Design review of a nanobody against an HNH endonuclease

The target was an HNH endonuclease from Pseudomonadota: MTTEMMALPDPYVPSLDTCVFTEDEKAAIAKAIATQKPWDWKPGGAEEANLVAAKVKIRDLHRARHGDRCCYCRFPLHGGGHFIVDPEHVLPKSLAAYRPLAYTVWNLGIACKRCNMQYKRAKIDFVVDAVSAAALQDSANYRLVHPNFDLYKEHISISIEMNDDVTLIKYTKQPGSEKGPYTYDYFNLKEREVGSFDAAQGLDVPDDLGKGAQEAQELARKFGQ

The starting nanobody, numbered sequentially, was: QLQLQESGPGLVKPSETLSLTCTVSGGGSISSIGIWGWIRQPPGKGLEWIGHIFFNGITNYNPSLENRVTISVDTSKNQFSLKLSSVTAADTAVYYCARAGIESPNFDHRGQGTLVTVSS

Predicted structure:
């Protein structure tokens, strides 16, 4: 039995508590949690169908809450449908002690493959107190912008400008936020900005810029101090 | 620092239930995120995992023992327990309670152990 949590107000709509599982879904989840890989357990038959239904509810909830944008970089997840929308476990299901949180909605969100698979993976170095159960639902316990406990724009925002064939990406870190700069660095959001700028200029050149371009850039830096 | 101490009878008759308690102290809380478990070492043999319990009451048991084992928690006493039913001489072992860290299921903290002998 659980009384109402003493969590901070939910910054997104629909609220997490609108994600309601049927009794069959709850039963399937309980069995899945007892396995070594709860999110990947495939029992077949009705139990598997109930797990799939639960996952769809979780995914649809978080897609609505984040407007089909990655919960960490806010880049749109359009065009790829379900196959590019990776479920994100903030406290990773691959770490044994967090296995019981595999279907826990406050621990879930949606993330692009870049943020999920390249940068965050199974790390927890962004967690302050990894062991206190009460701390795990506290916004202050996370150094990055939490998908469910933090309003993203209070810490960092994204601007995407599209002019014909040109797309420019810029992140603005909010003054006074520690989570904004941390999230920016943690997911290397500078790379998204620089990549969009280079593409907009027609300079899709890796690390080996032409000599003349390098000299122009060095002069600009030198005199722009 | 985290301390784990086993307690319970050292002698159990065949067919009866082996019952042990682990008391957690030294700044640790049984309600904390973590994995709390029981392992045993029969004489002359290696360590055998019996089972464990998570902070939220979910349990995992060694399949070879699962129909005889129950692990439970008493948060008010900061304790967790093992019951192993229908014991035989094969259940004679040193029993350890243990904790595993967050990143690995491997137990890295354990008590000093208690010998339980199953004998008439």
């Amino acid at each position: 039995m659980t009384t109402e949590m003493m969590a901070l107000p939910d910054p997104y709509v629909p609220s997490l508590d609108t994600c309601v599982f049927t009794e069959d879904e709850k039963a399937a989840i309980a069995k899945a949690i007892a396995t070594q890989k709860p999110w990947d357990w495939k029992p077949g038959g009705a139990e598997e169908a109930n797990l799939v239904a639960a996952k769809v509810k979780i995914r649809d909830l978080h897609r609505a809450r984040h407007g089909d944008r990655c919960c960490y970089c806010r880049f749109p997840l359009h065009g790829g449908g379900h196959f590019i929308v990776d479920p994100e476990h903030v406290l990773p299901k691959s770490l044994a002690a967090y296995r019981p949180l595999a279907y826990t909605v406050w621990n879930l969100g949606i993330a692009c493959k870049r943020c999920n698979m390249q940068y965050k993976r199974a790390k927890i170095d962004f967690v302050v107190d990894a062991v206190s159960a009460a701390a795990l639902q506290d916004s202050a316990n996370y150094r990055l912008v939490h998908p469910n406990f933090d309003l993203y724009k209070e810490h960092i925002s994204i601007s995407i400008e599209m002019n014909d064939d040109v797309t420019l990406i810029k992140y603005t870190k909010q003054p006074g936020s520690e989570k904004g700069p941390y999230t920016y660095d943690y997911f290397n959001l500078k790379e998204r900005e620089v990549g969009s700028f280079d593409a907009a200029q027609g300079l899709d050149v890796p690390d080996d810029l032409g000599k003349g371009a390098q000299e122009a850039q060095e002069l600009a830096r030198k005199f722009g101090q | 620092q985290l301390q784990l101490q086993e307690s319970g009878p050292g002698l159990v008759k065949p067919s009866e239930t082996l019952s042990l308690t682990c008391t957690v102290s030294g700044g640790g809380s049984i309600s904390s995120i973590g994995i709390w478990g029981w392992i045993r070492q029969p004489p002359g043999k290696g360590l055998e995992w019996i089972g464990h319990i998570f902070f939220n009451g979910i349990t995992n048991y060694n399949p070879s023992l699962e129909n005889r084992v129950t692990i439970s928690v008493d948060t008010s006493k900061n304790q967790f327990s093992l019951k192993l039913s229908s014991v035989t001489a094969a259940d004679t072992a040193v029993y350890y309670c243990a904790r595993a860290g967050i990143e690995s299921p491997n137990f890295d903290h354990r008590g000093q152990g208690t010998l339980v002998t199953v004998s008439s």

All structures and outcomes came from comparing computed models, and none was measured.

The first mutant changed I to V at position 33 in CDR1. The isoleucine had touched target A97, Y98, V131, A133 and L136, with a backbone hydrogen bond to V131. Of the two designs, the mutant was the better predicted binder, and it became the incumbent. Valine kept all but the A97 contact, suggesting that a smaller branched side chain fitted this hydrophobic patch more comfortably.

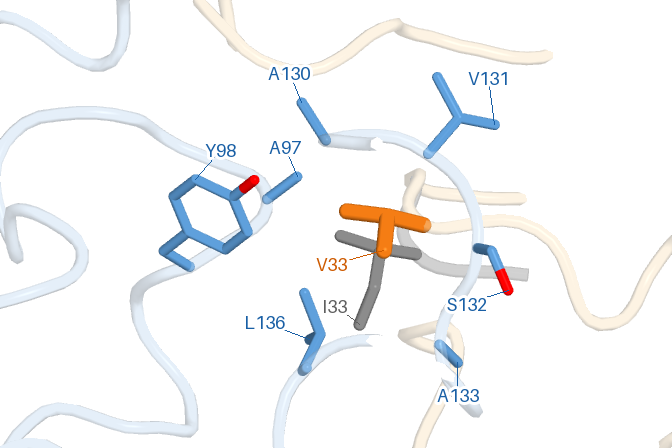
I to V at position 33 near target Y98, V131 and L136, with the old side chain gray, the new one orange and target residues blue. Only one of the repeated predictions is pictured each time, with dashes for its possible hydrogen bonds; the discussion ignores those that don't recur across predictions.

Next came P to E at position 105 in CDR3, where proline had rested on target A96. Predicted affinity was about the same, and the incumbent stayed. Glutamate formed a hydrogen bond to target Q36 and a salt bridge to R99, while binder E103 gained a backbone hydrogen bond with target A96. The cost of desolvating a charge and freeing the loop may have offset these bonds.

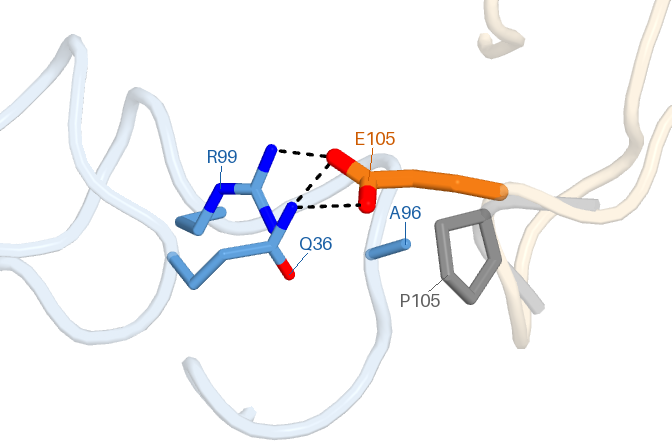
P to E at position 105, with target Q36, A96 and R99.

A CDR2 mutant combined F to W at position 55 with N to F at position 56. The phenylalanine had touched target L101, A133 and L136, and the asparagine target P100. Against the incumbent, it ranked lower for predicted binding. Tryptophan traded target L101 for a hydrogen bond to the A97 backbone, binder F56 met target P100 and L101, and binder V33 lost target L136. The adjacent rings may have competed for space.

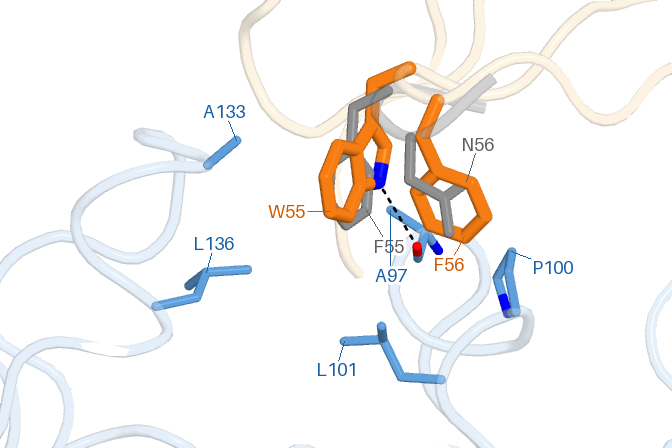
F to W at position 55 and N to F at position 56, with target A97, P100 and L101.

S to G at position 31 came with I to L at position 35. Serine had grazed target A133, and isoleucine had lain against A96 and A97. The pair weakened predicted binding, and the nanobody could not be placed reliably. A looser CDR1 or altered side-chain branching could have been responsible.

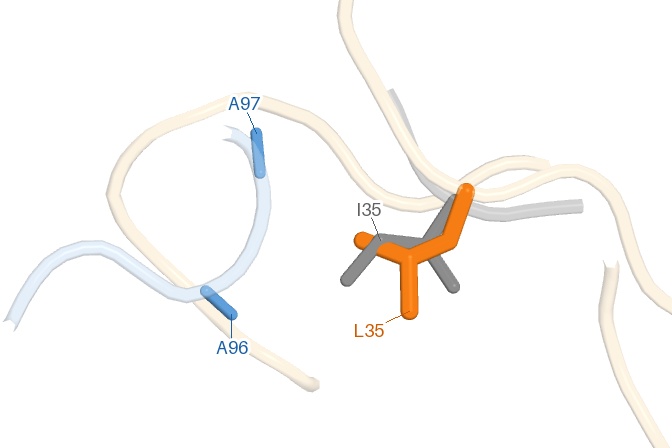
I to L at position 35, with target A96 and A97.

Another mutant joined V to D at position 33 with F to L at position 55. Both old residues had contacted target A133 and L136, with valine also reaching Y98 and V131. The computed outcome was a large loss, leaving no dependable pose. Burying a carboxylate among hydrophobic residues was a plausible cause, though the smaller leucine may have contributed.

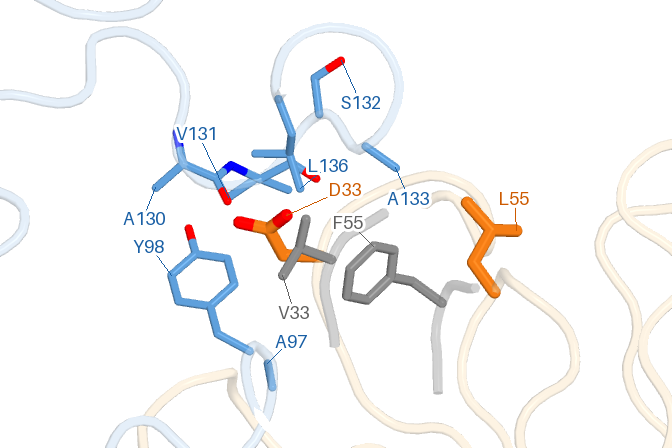
V to D at position 33 and F to L at position 55, overlaid on the earlier pose near target Y98, V131 and L136.

F to W at position 55 returned, now with S to T at position 104, whose serine had brushed target A96. This mutant was predicted to bind better than the incumbent and replaced it. Tryptophan retained phenylalanine's contacts with target L101, A133 and L136, while threonine made no lasting contact. The broader ring probably covered that patch better, although neither substitution was tested alone.

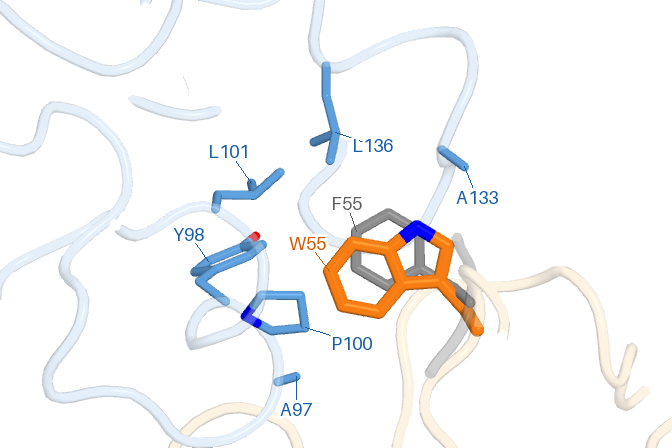
F to W at position 55, with target L101, A133 and L136.

V to Y at position 33 and W to L at position 55 again altered the residues sharing target A133 and L136. Predicted affinity worsened sharply, and the binding mode was uncertain. Tyrosine may have been too bulky for valine's niche, or leucine too small to replace the ring.

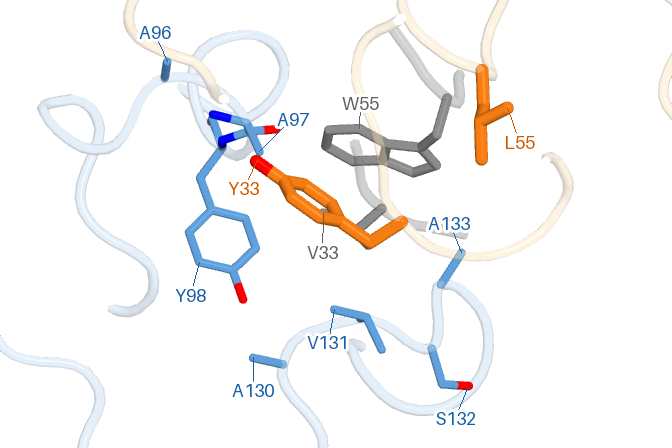
V to Y at position 33 and W to L at position 55, overlaid on the earlier pose near target Y98, V131 and A133.

F to N at position 54 was paired with W to F at position 55. Binder F54 had leaned on target A97, R99 and P100, beside tryptophan's patch. The mutant ranked far below the incumbent for predicted binding and gave no trustworthy pose. Since earlier designs had tolerated F55, suspicion fell on position 54.

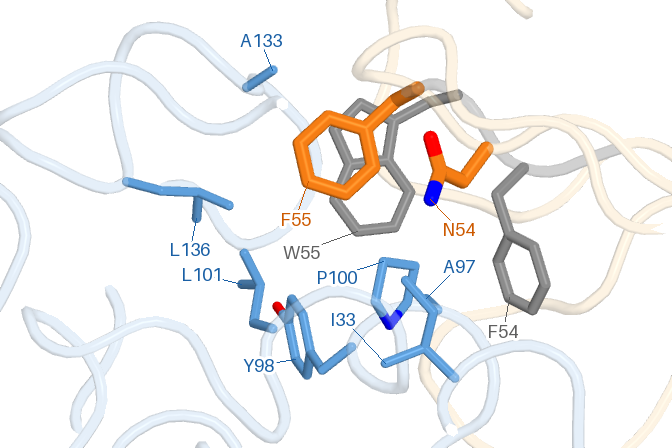
F to N at position 54 and W to F at position 55, with target A97, P100 and L101.

N to F at position 60 replaced a CDR2 asparagine that had touched target A34 and hydrogen-bonded to its backbone. The substitution weakened modelled binding. Phenylalanine still touched A34 but lacked the bond, and binder I58 lost target P100. This site appeared to reward a small polar partner over added hydrophobic surface.

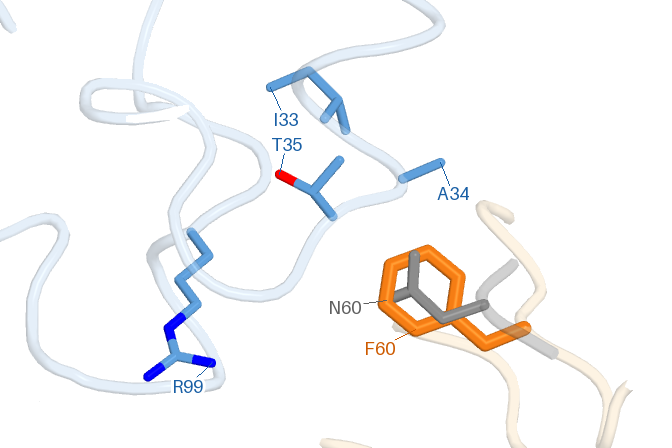
N to F at position 60, with target I33, A34 and R99.

F to N at position 54 was then tried alone, removing the ring from target A97, R99 and P100. The predicted result was a large loss, with no settled pose. This substitution thus sufficed to do the damage, probably because a small amide could not replace an aromatic face against proline and the arginine's aliphatic stem.

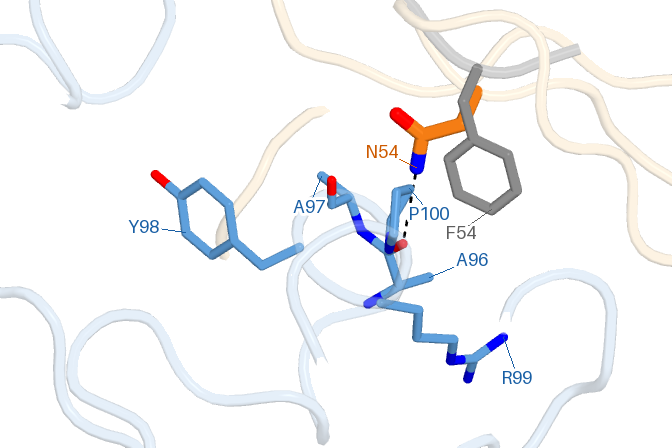
F to N at position 54, with target A97, R99 and P100.

In CDR1, G to L at position 28 accompanied S to D at position 32. Glycine had made no consistent contact, and serine had only skimmed target V131. The better predicted binder was the mutant, which became the incumbent. Leucine grazed V131, while aspartate settled against it and hydrogen-bonded to the target A133 backbone. Binder V33 exchanged target A133 for A97, binder F54 lost target A97, and binder I58 lost target P100. The new bond may have anchored the loop, but the two substitutions were not separated.

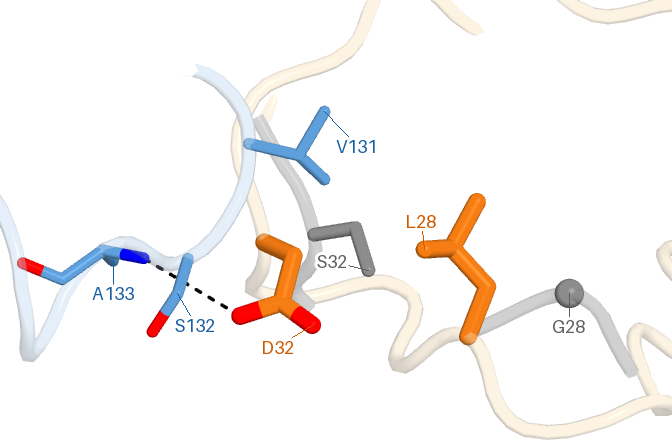
G to L at position 28 and S to D at position 32, with target V131, S132 and A133.

I to L at position 35 was next combined with N to F at position 56. Isoleucine had touched target A96 and A97, and asparagine target P100. Expected affinity worsened. Both replacements kept those partners, and binder E103 shifted from target L95 to I124, so the contacts offered no clear explanation.

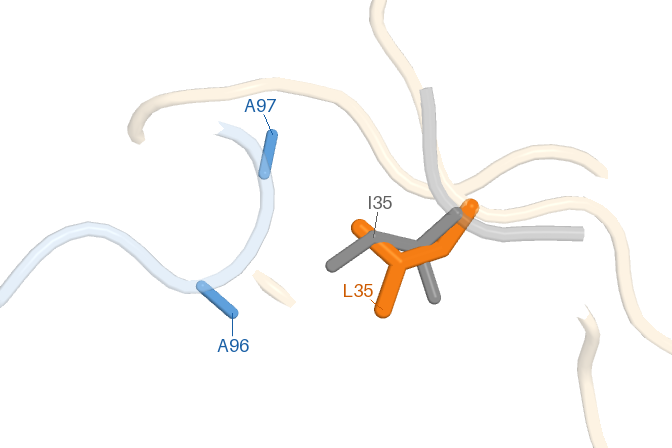
I to L at position 35, beside target A96 and A97.

N to L at position 56 changed only the asparagine on target P100. The mutant ranked above the incumbent for predicted binding and was carried forward. Leucine kept that contact, binder I58 regained target P100, and binder I102 took over target L95 from binder E103. A nonpolar side chain likely suited the proline ring, provided it was not too bulky, since both F56 mutants had fared worse.

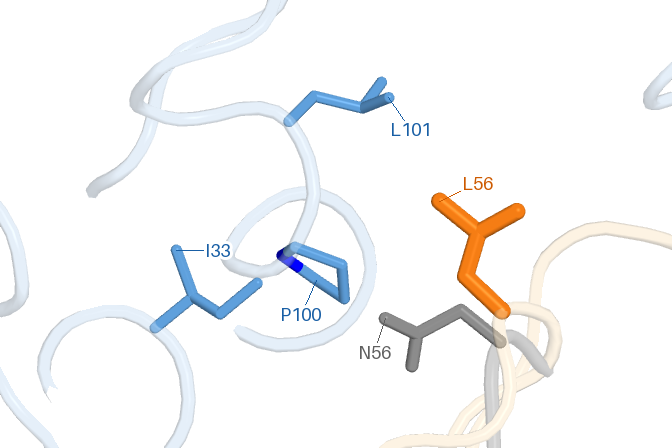
N to L at position 56, with target I33, P100 and L101.

N to Y at position 60 came with I to L at position 102 in CDR3. Asparagine had hydrogen-bonded to target R99 and the A34 backbone, and isoleucine had nestled among target L95, A97, Y98, A130 and V131. Together they weakened predicted binding. Tyrosine merely brushed A34, and leucine retained only Y98. Either the lost bonds or the thinner packing could have accounted for this.

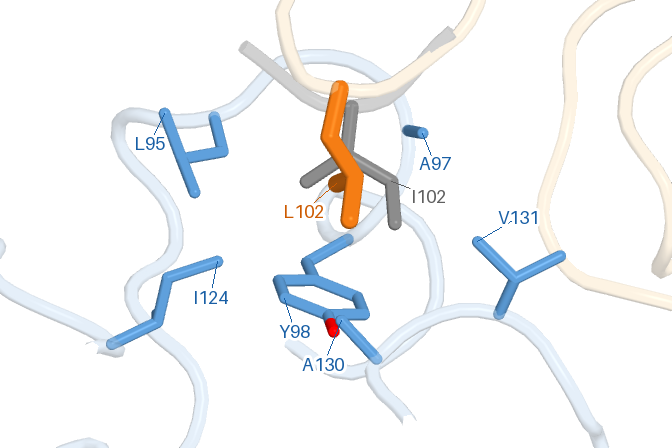
I to L at position 102, with target L95, Y98 and V131.

I to L at position 35 and I to F at position 102 replaced the isoleucines on target A96 and A97 and in the cluster around target Y98. The computed outcome was a loss. Leucine kept its partners, while phenylalanine lost Y98 and held the rest. Isoleucine's shape may have mattered at either site.

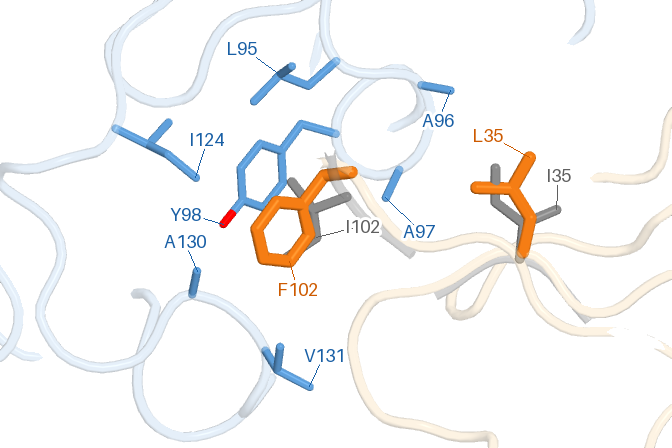
I to L at position 35 and I to F at position 102, with target A96, A97 and Y98.

I to F at position 58 altered a CDR2 residue touching target I33, A34 and P100. Neither design was the clearly better predicted binder, so the incumbent stayed. The ring gained target A30 and gave up A34, apparently an even trade.

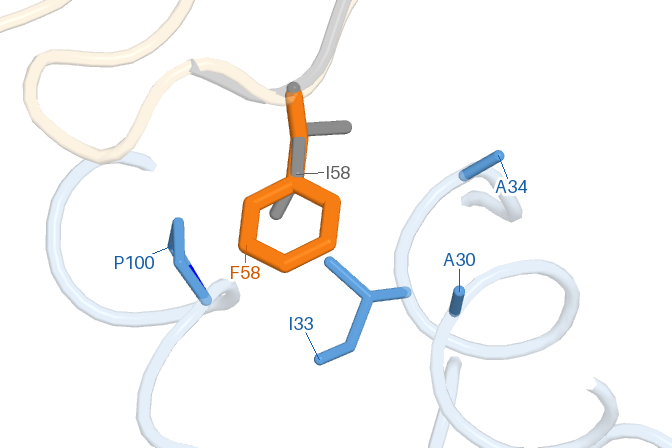
I to F at position 58, with target A30, I33, A34 and P100.

The best design carried L28, D32, V33, W55, L56 and T104, and was predicted to bind far better than the start: QLQLQESGPGLVKPSETLSLTCTVSGGLSISDVGIWGWIRQPPGKGLEWIGHIFWLGITNYNPSLENRVTISVDTSKNQFSLKLSSVTAADTAVYYCARAGIETPNFDHRGQGTLVTVSS

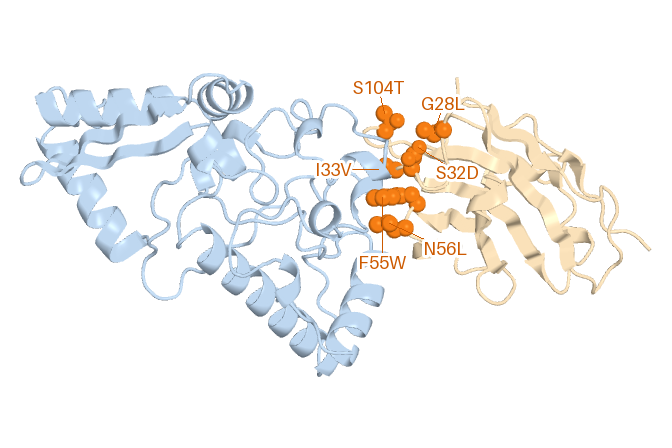
The final complex, with the target pale blue, the binder pale orange and side chains changed from the start as orange spheres.

Overall, the predictions favored closely fitted hydrophobic side chains supported by hydrogen bonds to the target backbone. In CDR1, that meant a compact V33 against target Y98, V131 and L136, I35 on target A96 and A97, and D32, introduced with L28, bonding to target A133. In CDR2, they favored aromatic F54 and aliphatic L56 on target P100, a broad W55 over target L101, A133 and L136, and polar N60 at target A34 and R99. Position 58 accepted isoleucine or phenylalanine. In CDR3, I102 best filled the cluster around target Y98, and a salt bridge from position 105 brought no clear benefit.

The clearest substitutions to avoid were asparagine at binder position 54 and, less severely, phenylalanine at 60. Aspartate or tyrosine at 33, leucine at 35 or 55, phenylalanine at 56, tyrosine at 60, and leucine or phenylalanine at 102 were also disfavored in the predictions, though only ever tested in pairs.